The target is a bacterial ribosomal-protein-alanine N-acetyltransferase, a type of enzyme that acetylates the amino terminus of a ribosomal protein.

Target sequence: MITDETHIAIEQMRKRHVRAIRNIDKQVYTKPWSASMYHDELRRQDRRVYYVAYHNSRVAGYGGAMIVHDEGHITSVAVDPRAQSRGIANRLMLAVHRGSLLHNITAMTLEVRVSNERAQKLYRRFGYAPAGVRAGYYGDNGEDALVMWCHDIQDAAHSALLNQIETEIPGTTDWGQQ

The starting design, a 69-residue minibinder: MRLTREEYRRVLEEFREFLERNGFRFEVFENARGRPSFFVRDPYGRLIVASAEDEFDEIARFLLRLAEQ

Here is the predicted structure of the unmutated complex.
């Protein structure tokens, strides 16, 4: 049944997506953001880069970054557990990085649990490298965070990497520009 | 809103003490040009505020809502 016929649509995050996003949050985060926090974030589109991913006409993932000066700080890349292994996280990362280029950002950064090898592998694919460890960063279990940075995202080499990743992910993508 | 440098420092210290007492992390980070950025993370490590120095009103508004919580 599930094969190489995966079709993913990427759209900018809008207020109409918040309910579906929060349903995903409840499955992947210990403490989801409130609806009002998402609405506040969506009022600041000039300093935010947020996208949703659709699979089978349902929101199956989302991701985004907050922009400060010339840096993008990734806040989330989350995929509905029922829709994993379809390249959705890769598509969300592609969208966030490409959208960030429009904001004249030179670098991206994030924190990730040291135990989250799957996420760390994803970020390394996109050119992120470890830059430090924050001890006891996660309040739920005291786990350390790995700090990762991706520099020089405006360089042609980074654009080429993004294009290569896009050719490698299975299925098709509707990038829904605008 | 414009604050003097001293008023700004005082406000940040009060918020730092409040945030840390409540399990939040408040960080100030300077880029290569010496321009500060402000970050607030919740007790679970999730980034909830990322702001530049010249966006102080938004930081203040958020922190005041949190204090009223």

The site on the target mixes nonpolar and aromatic side chains, such as W33, M37, M66 and Y137, with histidines, acidic residues and several arginines. All structures here are computed rather than measured, as is every verdict on whether a mutant binds more tightly, more loosely or about the same.

## Mutant 1: F29R and R35Q

Q: Is the F29R/R35Q mutant worth synthesizing if my goal is tighter binding?

A: Yes, it is predicted to bind better, and it becomes the current lead. The starting design cannot be placed reliably on the target, so there are no earlier contacts to compare. The binder's Q35, on strand 2, now rests against target H69. Its R29, on strand 1, sits near target R134, a pairing of like charges that hardly explains the gain. Neither mutation can be credited alone.

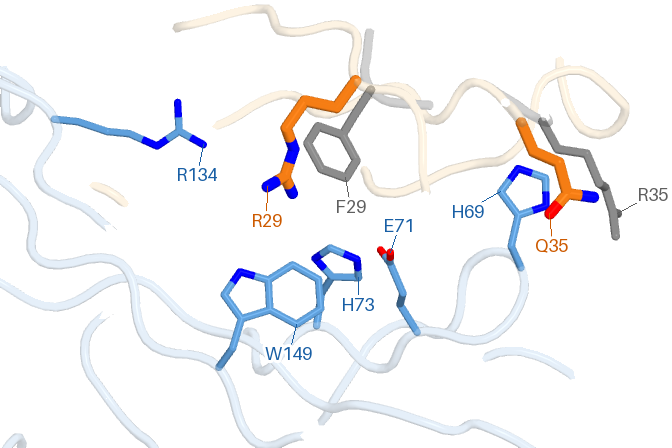
F29R and R35Q, with old side chains in gray, new ones in orange, and target H69, E71, H73, R134 and W149 in blue. Dashes in these pictures mark polar contacts in a single prediction; the text goes by what most predictions agree on, which may be fewer bonds.

## Mutant 2: R25S and Y44D

Q: Relative to the current lead, is R25S/Y44D a tighter or a looser binder?

A: Neither; predicted affinity is about the same, so the lead stays. On strand 1, serine gives up the arginine's packing against target Y137 and its hydrogen bonds to the target backbone at G136 and Y137. The binder's loop residue Y44 lies against target T30 and D140. Aspartate instead touches target Y29 and T30 and hydrogen-bonds to T30 and the K31 backbone, but brings negative charge near D140. Gains and losses may cancel.

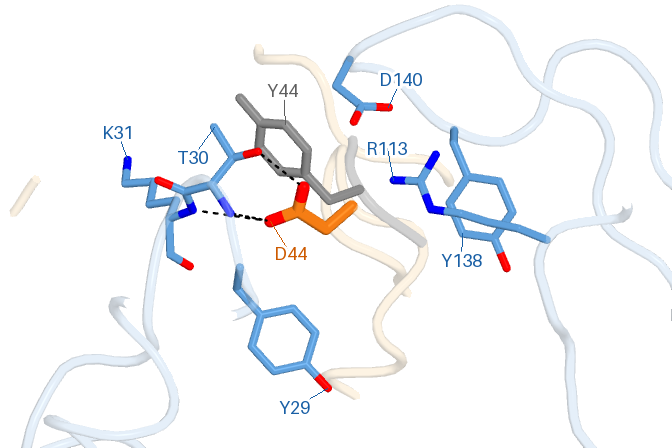
Y44D among target Y29, T30, K31 and D140.

## Mutant 3: S51T

Q: Suppose S51T were present. Would the design become a poorer binder?

A: No, it is modelled as about as good as before, and the lead keeps serine. Either side chain on strand 3 only grazes target V68. Binder A52 loses its packing against target H69, at no evident cost.

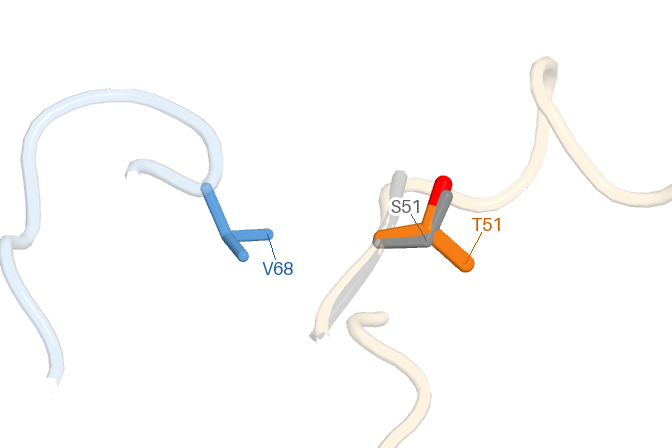
S51T beside target V68.

## Mutant 4: I48L, V49Y and L63I

Q: Which direction does binding move with I48L, V49Y and L63I?

A: Upward, by prediction, and all three are kept. On strand 3, binder L48 retains the isoleucine's contact with target W33 and also reaches M37. Binder Y49 brushes target R44 and R48 as well as M66, which valine already skimmed, while position 63 in helix 2 makes no lasting contact.

The backbone of binder A50 gains a hydrogen bond to target R48, although binder E58 loses its salt bridges to target R44 and R47. Better nonpolar packing is a plausible reason, but no mutation is tested alone.

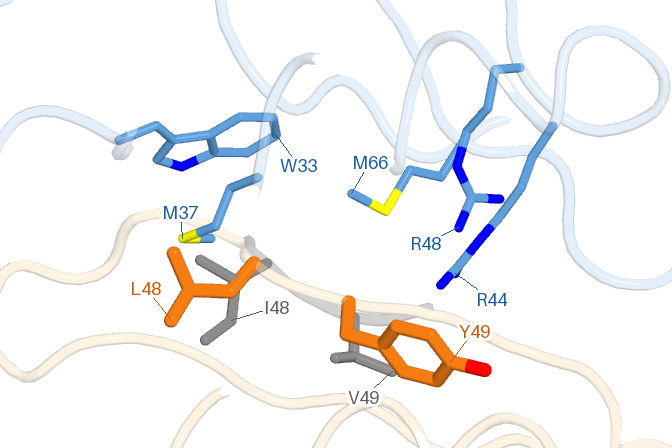
I48L and V49Y with target W33, M37, R44, R48 and M66.

## Mutant 5: E27D, Q35H and S51K

Q: Is E27D/Q35H/S51K worth making for tighter binding?

A: No, it is expected to bind worse and is dropped. Shortening binder E27 on strand 1 breaks its salt bridge to target R134, and histidine at 35 loses the glutamine's contact with target H69. Lysine at 51 still only grazes target V68. The binder backbone also loses hydrogen bonds to target H69 and R48, and new contacts with target R44 and M37 apparently fail to compensate.

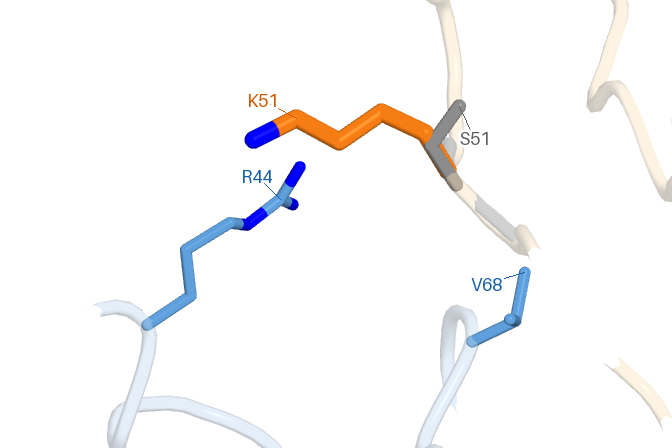
S51K with target R44 and V68.

## Mutant 6: E58G and Q69L

Q: Does E58G/Q69L bind more tightly or more loosely than the current lead?

A: More loosely, in the model, so neither is kept. The binder's last residue, Q69, hydrogen-bonds to target S34, which a leucine side chain cannot do. Position 58 remains at the fringe of target R44, but glycine may destabilize helix 2. The backbone bond from binder A50 to target R48 also disappears.

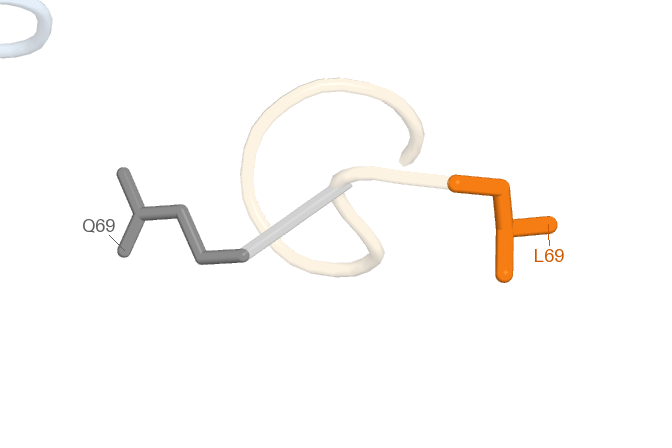
Q69L, with the old binder overlaid on the new pose and no target residue near enough to draw.

## Mutant 7: R46Q and E58N

Q: If R46Q and E58N were present, would binding suffer?

A: Yes, the prediction is a poorer binder, and the lead stands. The binder's loop residue R46 forms a salt bridge with target D25, lies against Y29 and W33, and hydrogen-bonds to Y38 and Y62. An acid surrounded by aromatic rings suits arginine's flat, charged tip, whereas glutamine only skims target Y29, K31 and W33. That loss probably outweighs the closer packing of binder N58 against target R44.

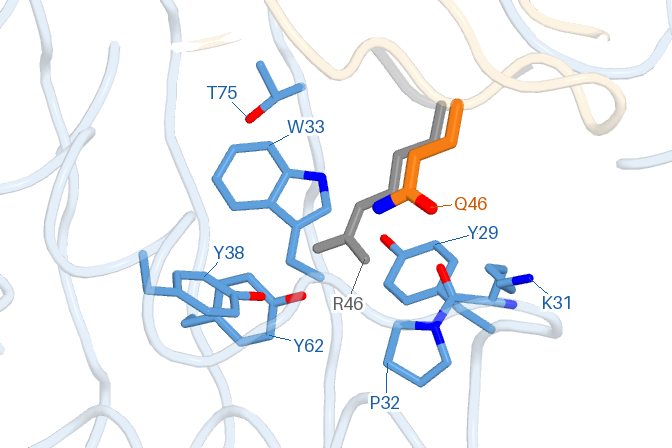
R46Q among target Y29, K31, W33, Y38 and Y62.

## Mutant 8: E53P and R65Y

Q: Which way does binding go with E53P and R65Y?

A: Downward, as computed, so both are discarded. In helix 2, binder R65 forms a salt bridge with target D40, despite target R43 nearby. Tyrosine trades this for a hydrogen bond to target S34 and packing against S36 and M37. Proline at loop position 53 brushes target H69, where glutamate had no stable contact, and binder A52 slips off H69. Either the lost charge pair or a stiffer loop could be responsible.

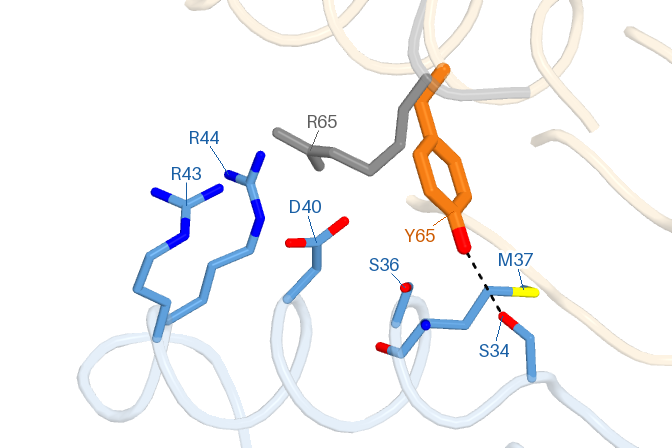
R65Y with target S34, S36, M37, D40 and R43.

## Mutant 9: P36L

Q: Would P36L be worth synthesizing to get a tighter binder?

A: Yes, predicted binding improves, and this becomes the current lead. The contacts do not explain why: with either residue, this strand 2 position hydrogen-bonds to target H69 through its backbone. Proline generally fits strands poorly, so leucine may help the binder's own fold.

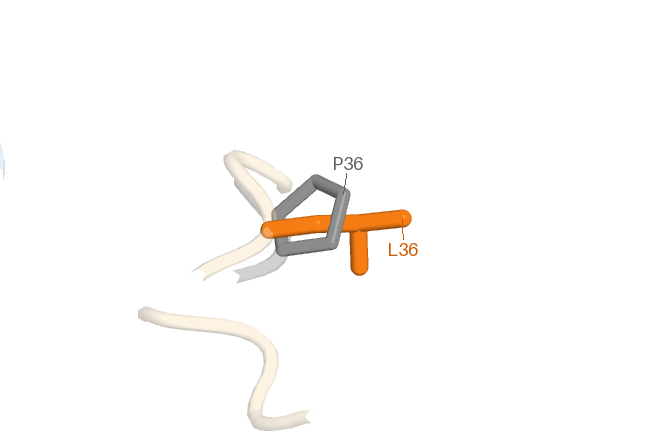
P36L, with no target residue close enough to show.

## Mutant 10: R29Y and Y49Q

Q: Next to the current lead, is R29Y/Y49Q tighter or looser?

A: Neither; computed affinity roughly matches, and the lead is unchanged. Tyrosine at 29 removes the positive charge near target R134 but finds no lasting contact. Binder Y49, which hydrogen-bonds to target R44 in the current lead, gives way to a glutamine that bonds to target R48. Both positions seem to have some latitude.

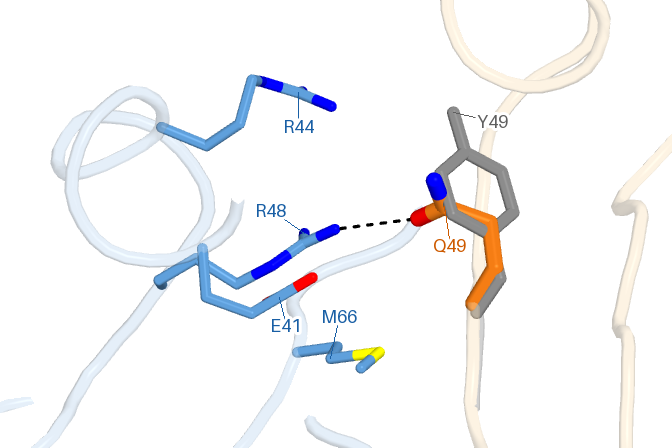
Y49Q with target E41, R44, R48 and M66.

## Mutant 11: S37A and A52H

Q: Suppose the binder carried S37A and A52H. Would it bind less well?

A: Yes, it is predicted to, and the pair is left behind. Position 37 on strand 2 stays in light contact with target V68 and H69. On strand 3, histidine keeps the alanine's packing against target H69, adds V68, and hydrogen-bonds to target R47 and the H69 backbone. These extra contacts leave the decline unexplained; a bulky ring may carry a cost they do not reveal.

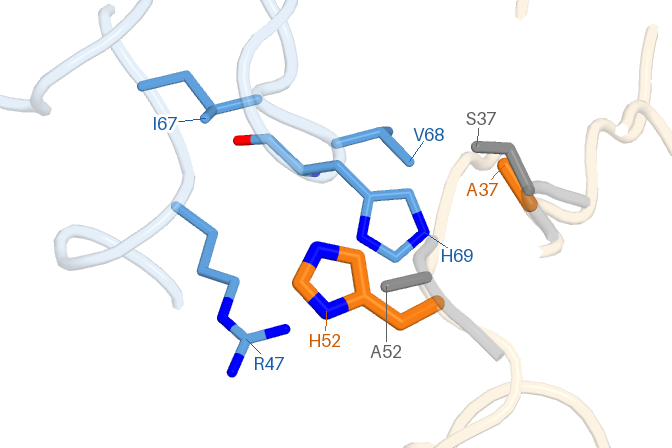
A52H and S37A with target R47, I67, V68 and H69.

## Mutant 12: E27H and Y44A

Q: In which direction do E27H and Y44A move binding?

A: Downward in the model, so the lead holds. Histidine at 27 forfeits the salt bridge to target R134. Alanine at 44 loses the tyrosine's packing against target T30, K31 and D140, and merely brushes R113, Y138 and G139. Either loss could matter, and a new salt bridge from binder R29 to target E71 does not appear to make up for them.

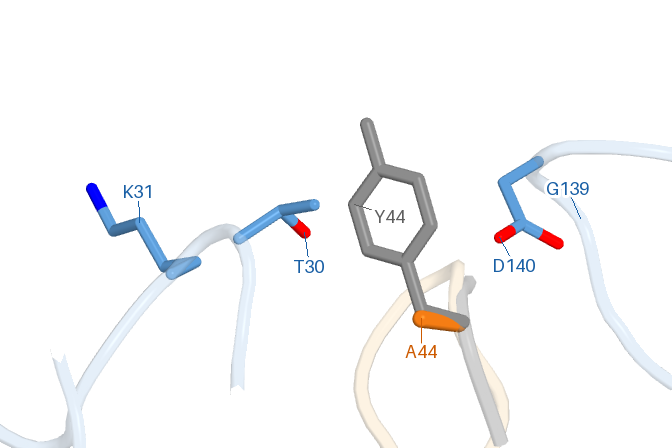
Y44A with target T30, K31, G139 and D140.

## Mutant 13: S51G

Q: If I want tighter binding, is S51G worth making?

A: Yes, it is expected to bind better, and it joins the lead. Glycine, like serine, hardly touches target V68, so the contacts offer no explanation. Threonine here was neutral and lysine was part of a mutant predicted to be weaker. Perhaps dropping the side chain lets strand 3 settle more comfortably.

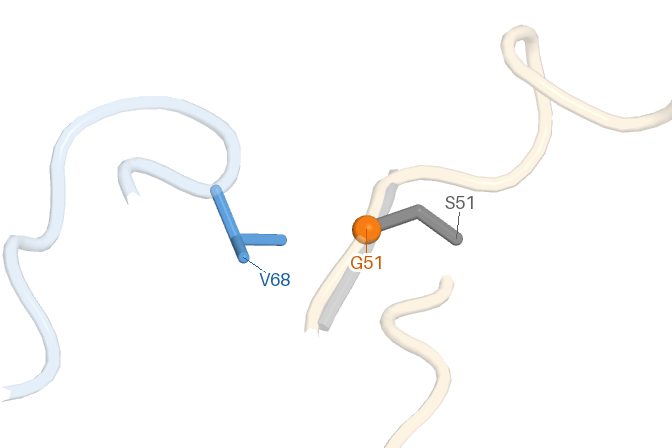
S51G beside target V68.

## Mutant 14: R41Y

Q: Is R41Y a tighter or a looser binder than the current lead?

A: Neither; modelled affinity is about level, and arginine stays. On strand 2, binder R41 forms a salt bridge with target E111 and both hydrogen-bonds to and leans on Y137. Tyrosine keeps only the packing, but it also removes a positive charge near target R134, which may offset the loss.

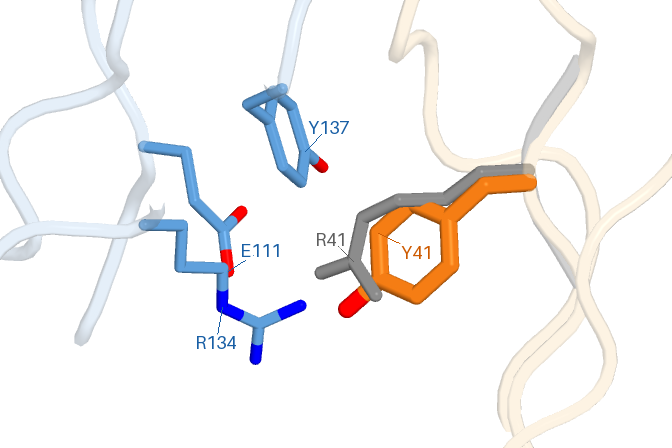
R41Y with target E111, R134 and Y137.

## Mutant 15: E17A and E55R

Q: With E17A and E55R in place, would this be a poorer binder?

A: No, a better one by prediction, and both are carried forward. Position 17 in helix 1 has no stable target contact either way. At loop position 55, glutamate pairs with target R44 and R47, whereas arginine pairs with target D46 and lies along R47 despite their like charges. With binder D54 and E58 engaging those arginines in the new lead, mixed charges may suit this patch, though an indirect effect of E17A remains possible.

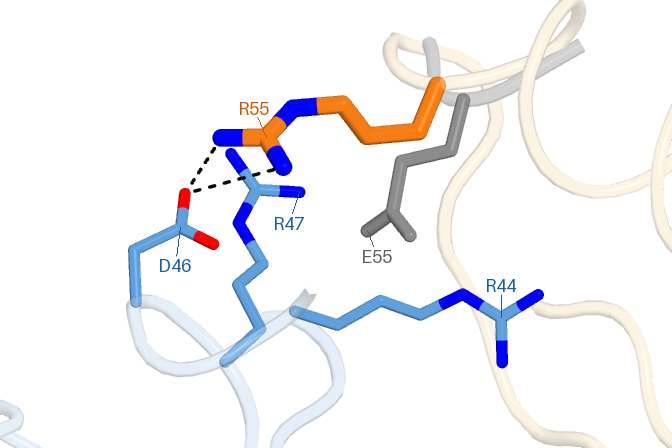
E55R with target R44, D46 and R47.

## Mutant 16: F39Y, R41K and E58D

Q: Where does binding move with F39Y, R41K and E58D?

A: Downward, as computed, and none is kept. Tyrosine at 39 on strand 2 still packs against target H73 and adds a hydrogen bond to it, while aspartate at 58 preserves the salt bridge to target R44. Lysine at 41 keeps the polar contacts with target E111 and Y137 but no longer packs against that ring. Binder G45 loses its backbone bond to target Y137, and binder D54 its salt bridge to target R47. Conservative mutations can apparently disturb contacts elsewhere.

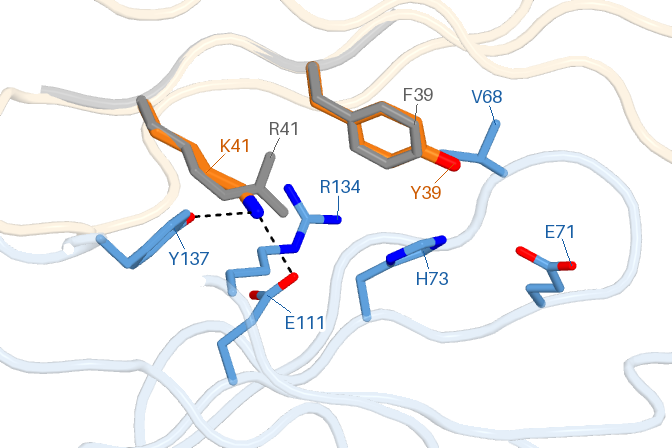
R41K and F39Y with target H73, E111, R134 and Y137.

## Mutant 17: F38L

Q: Does F38L merit synthesis if tighter binding is the goal?

A: Probably not; predicted binding looks unchanged, so phenylalanine remains. Neither residue at this strand 2 position holds a target contact. Target R47 simply switches its salt bridge from binder D54 to binder E58.

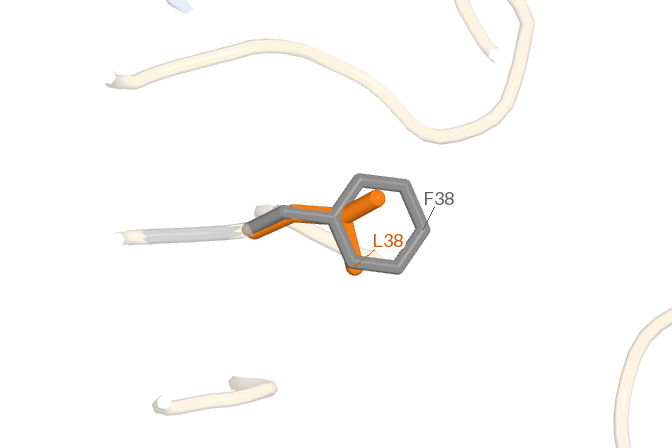
F38L, with no target residue within drawing range.

## Mutant 18: Q35H, Y44H and A52H

Q: Compared with the current lead, is Q35H/Y44H/A52H tighter or looser?

A: Far looser, by prediction, and it is set aside. Histidine at 35 retains little of the glutamine's contact with target H69. At 44 it keeps target D140 but loses T30, K31 and G139, and at 52 it adds a hydrogen bond to target H69. Despite some gains elsewhere, binder L36, R46 and L48 lose their links to target H69, K31 and M37, respectively. The damage looks distributed and cannot be assigned to one mutation.

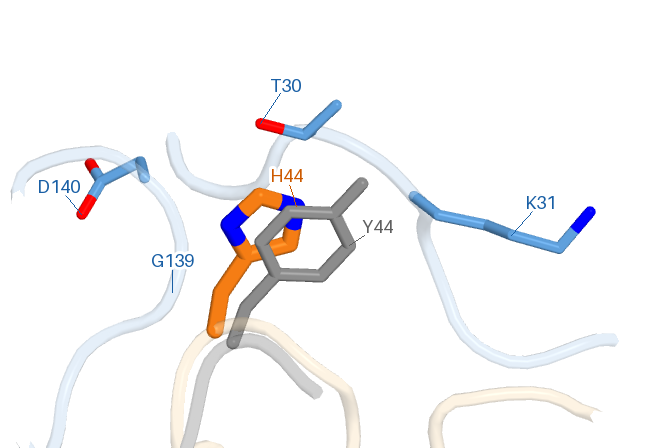
Y44H with target T30, K31, G139 and D140.

## What the target wants

The best design is mutant 15, which carries E17A, F29R, R35Q, P36L, I48L, V49Y, S51G, E55R and L63I. It is predicted to bind far better than the start, with a confidently modelled interface.

Final sequence: MRLTREEYRRVLEEFRAFLERNGFRFEVRENARGQLSFFVRDPYGRLLYAGAEDRFDEIARFILRLAEQ

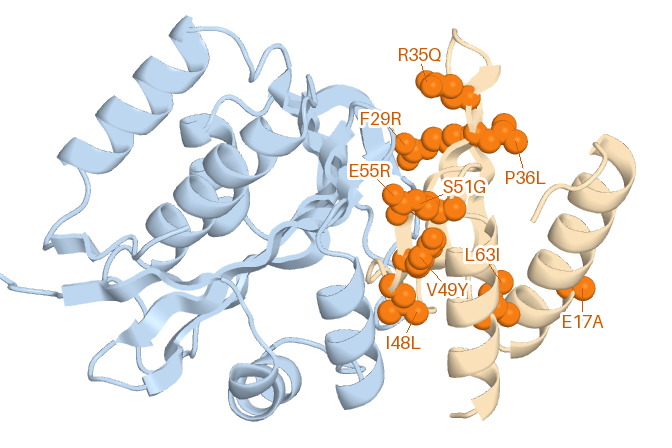
The final complex, with the target in pale blue, the binder in pale orange and side chains that differ from the start as orange spheres.

The predictions favor an interface built around the binder's strands and the loop between strands 2 and 3. Arginine at binder position 46 suits target D25 and its aromatic neighbors, and leucine at 48 covers target W33 and M37. Glutamate at 27 reaches target R134, and glutamine at 35 rests on target H69. Tyrosine at 44 spans the target loops carrying T30 and D140, although aspartate is tolerated alongside R25S. Binder D54, R55, E58 and R65 meet opposite charges on the target, and binder Q69 offers target S34 a polar partner. Most of these preferences are inferred from combined mutations.

The only gains isolated to single mutations are leucine in place of proline at binder position 36 and glycine at 51, and neither adds a contact. The predictions argue against histidine at 35 or 52, shortening or neutralizing the acid at 27, and giving up the arginine at 46 or 65, though each was seen only alongside other changes. They also favor keeping the binder's backbone hydrogen bonds to target R48, H69 and Y137, whose loss repeatedly accompanies weaker modelled binding.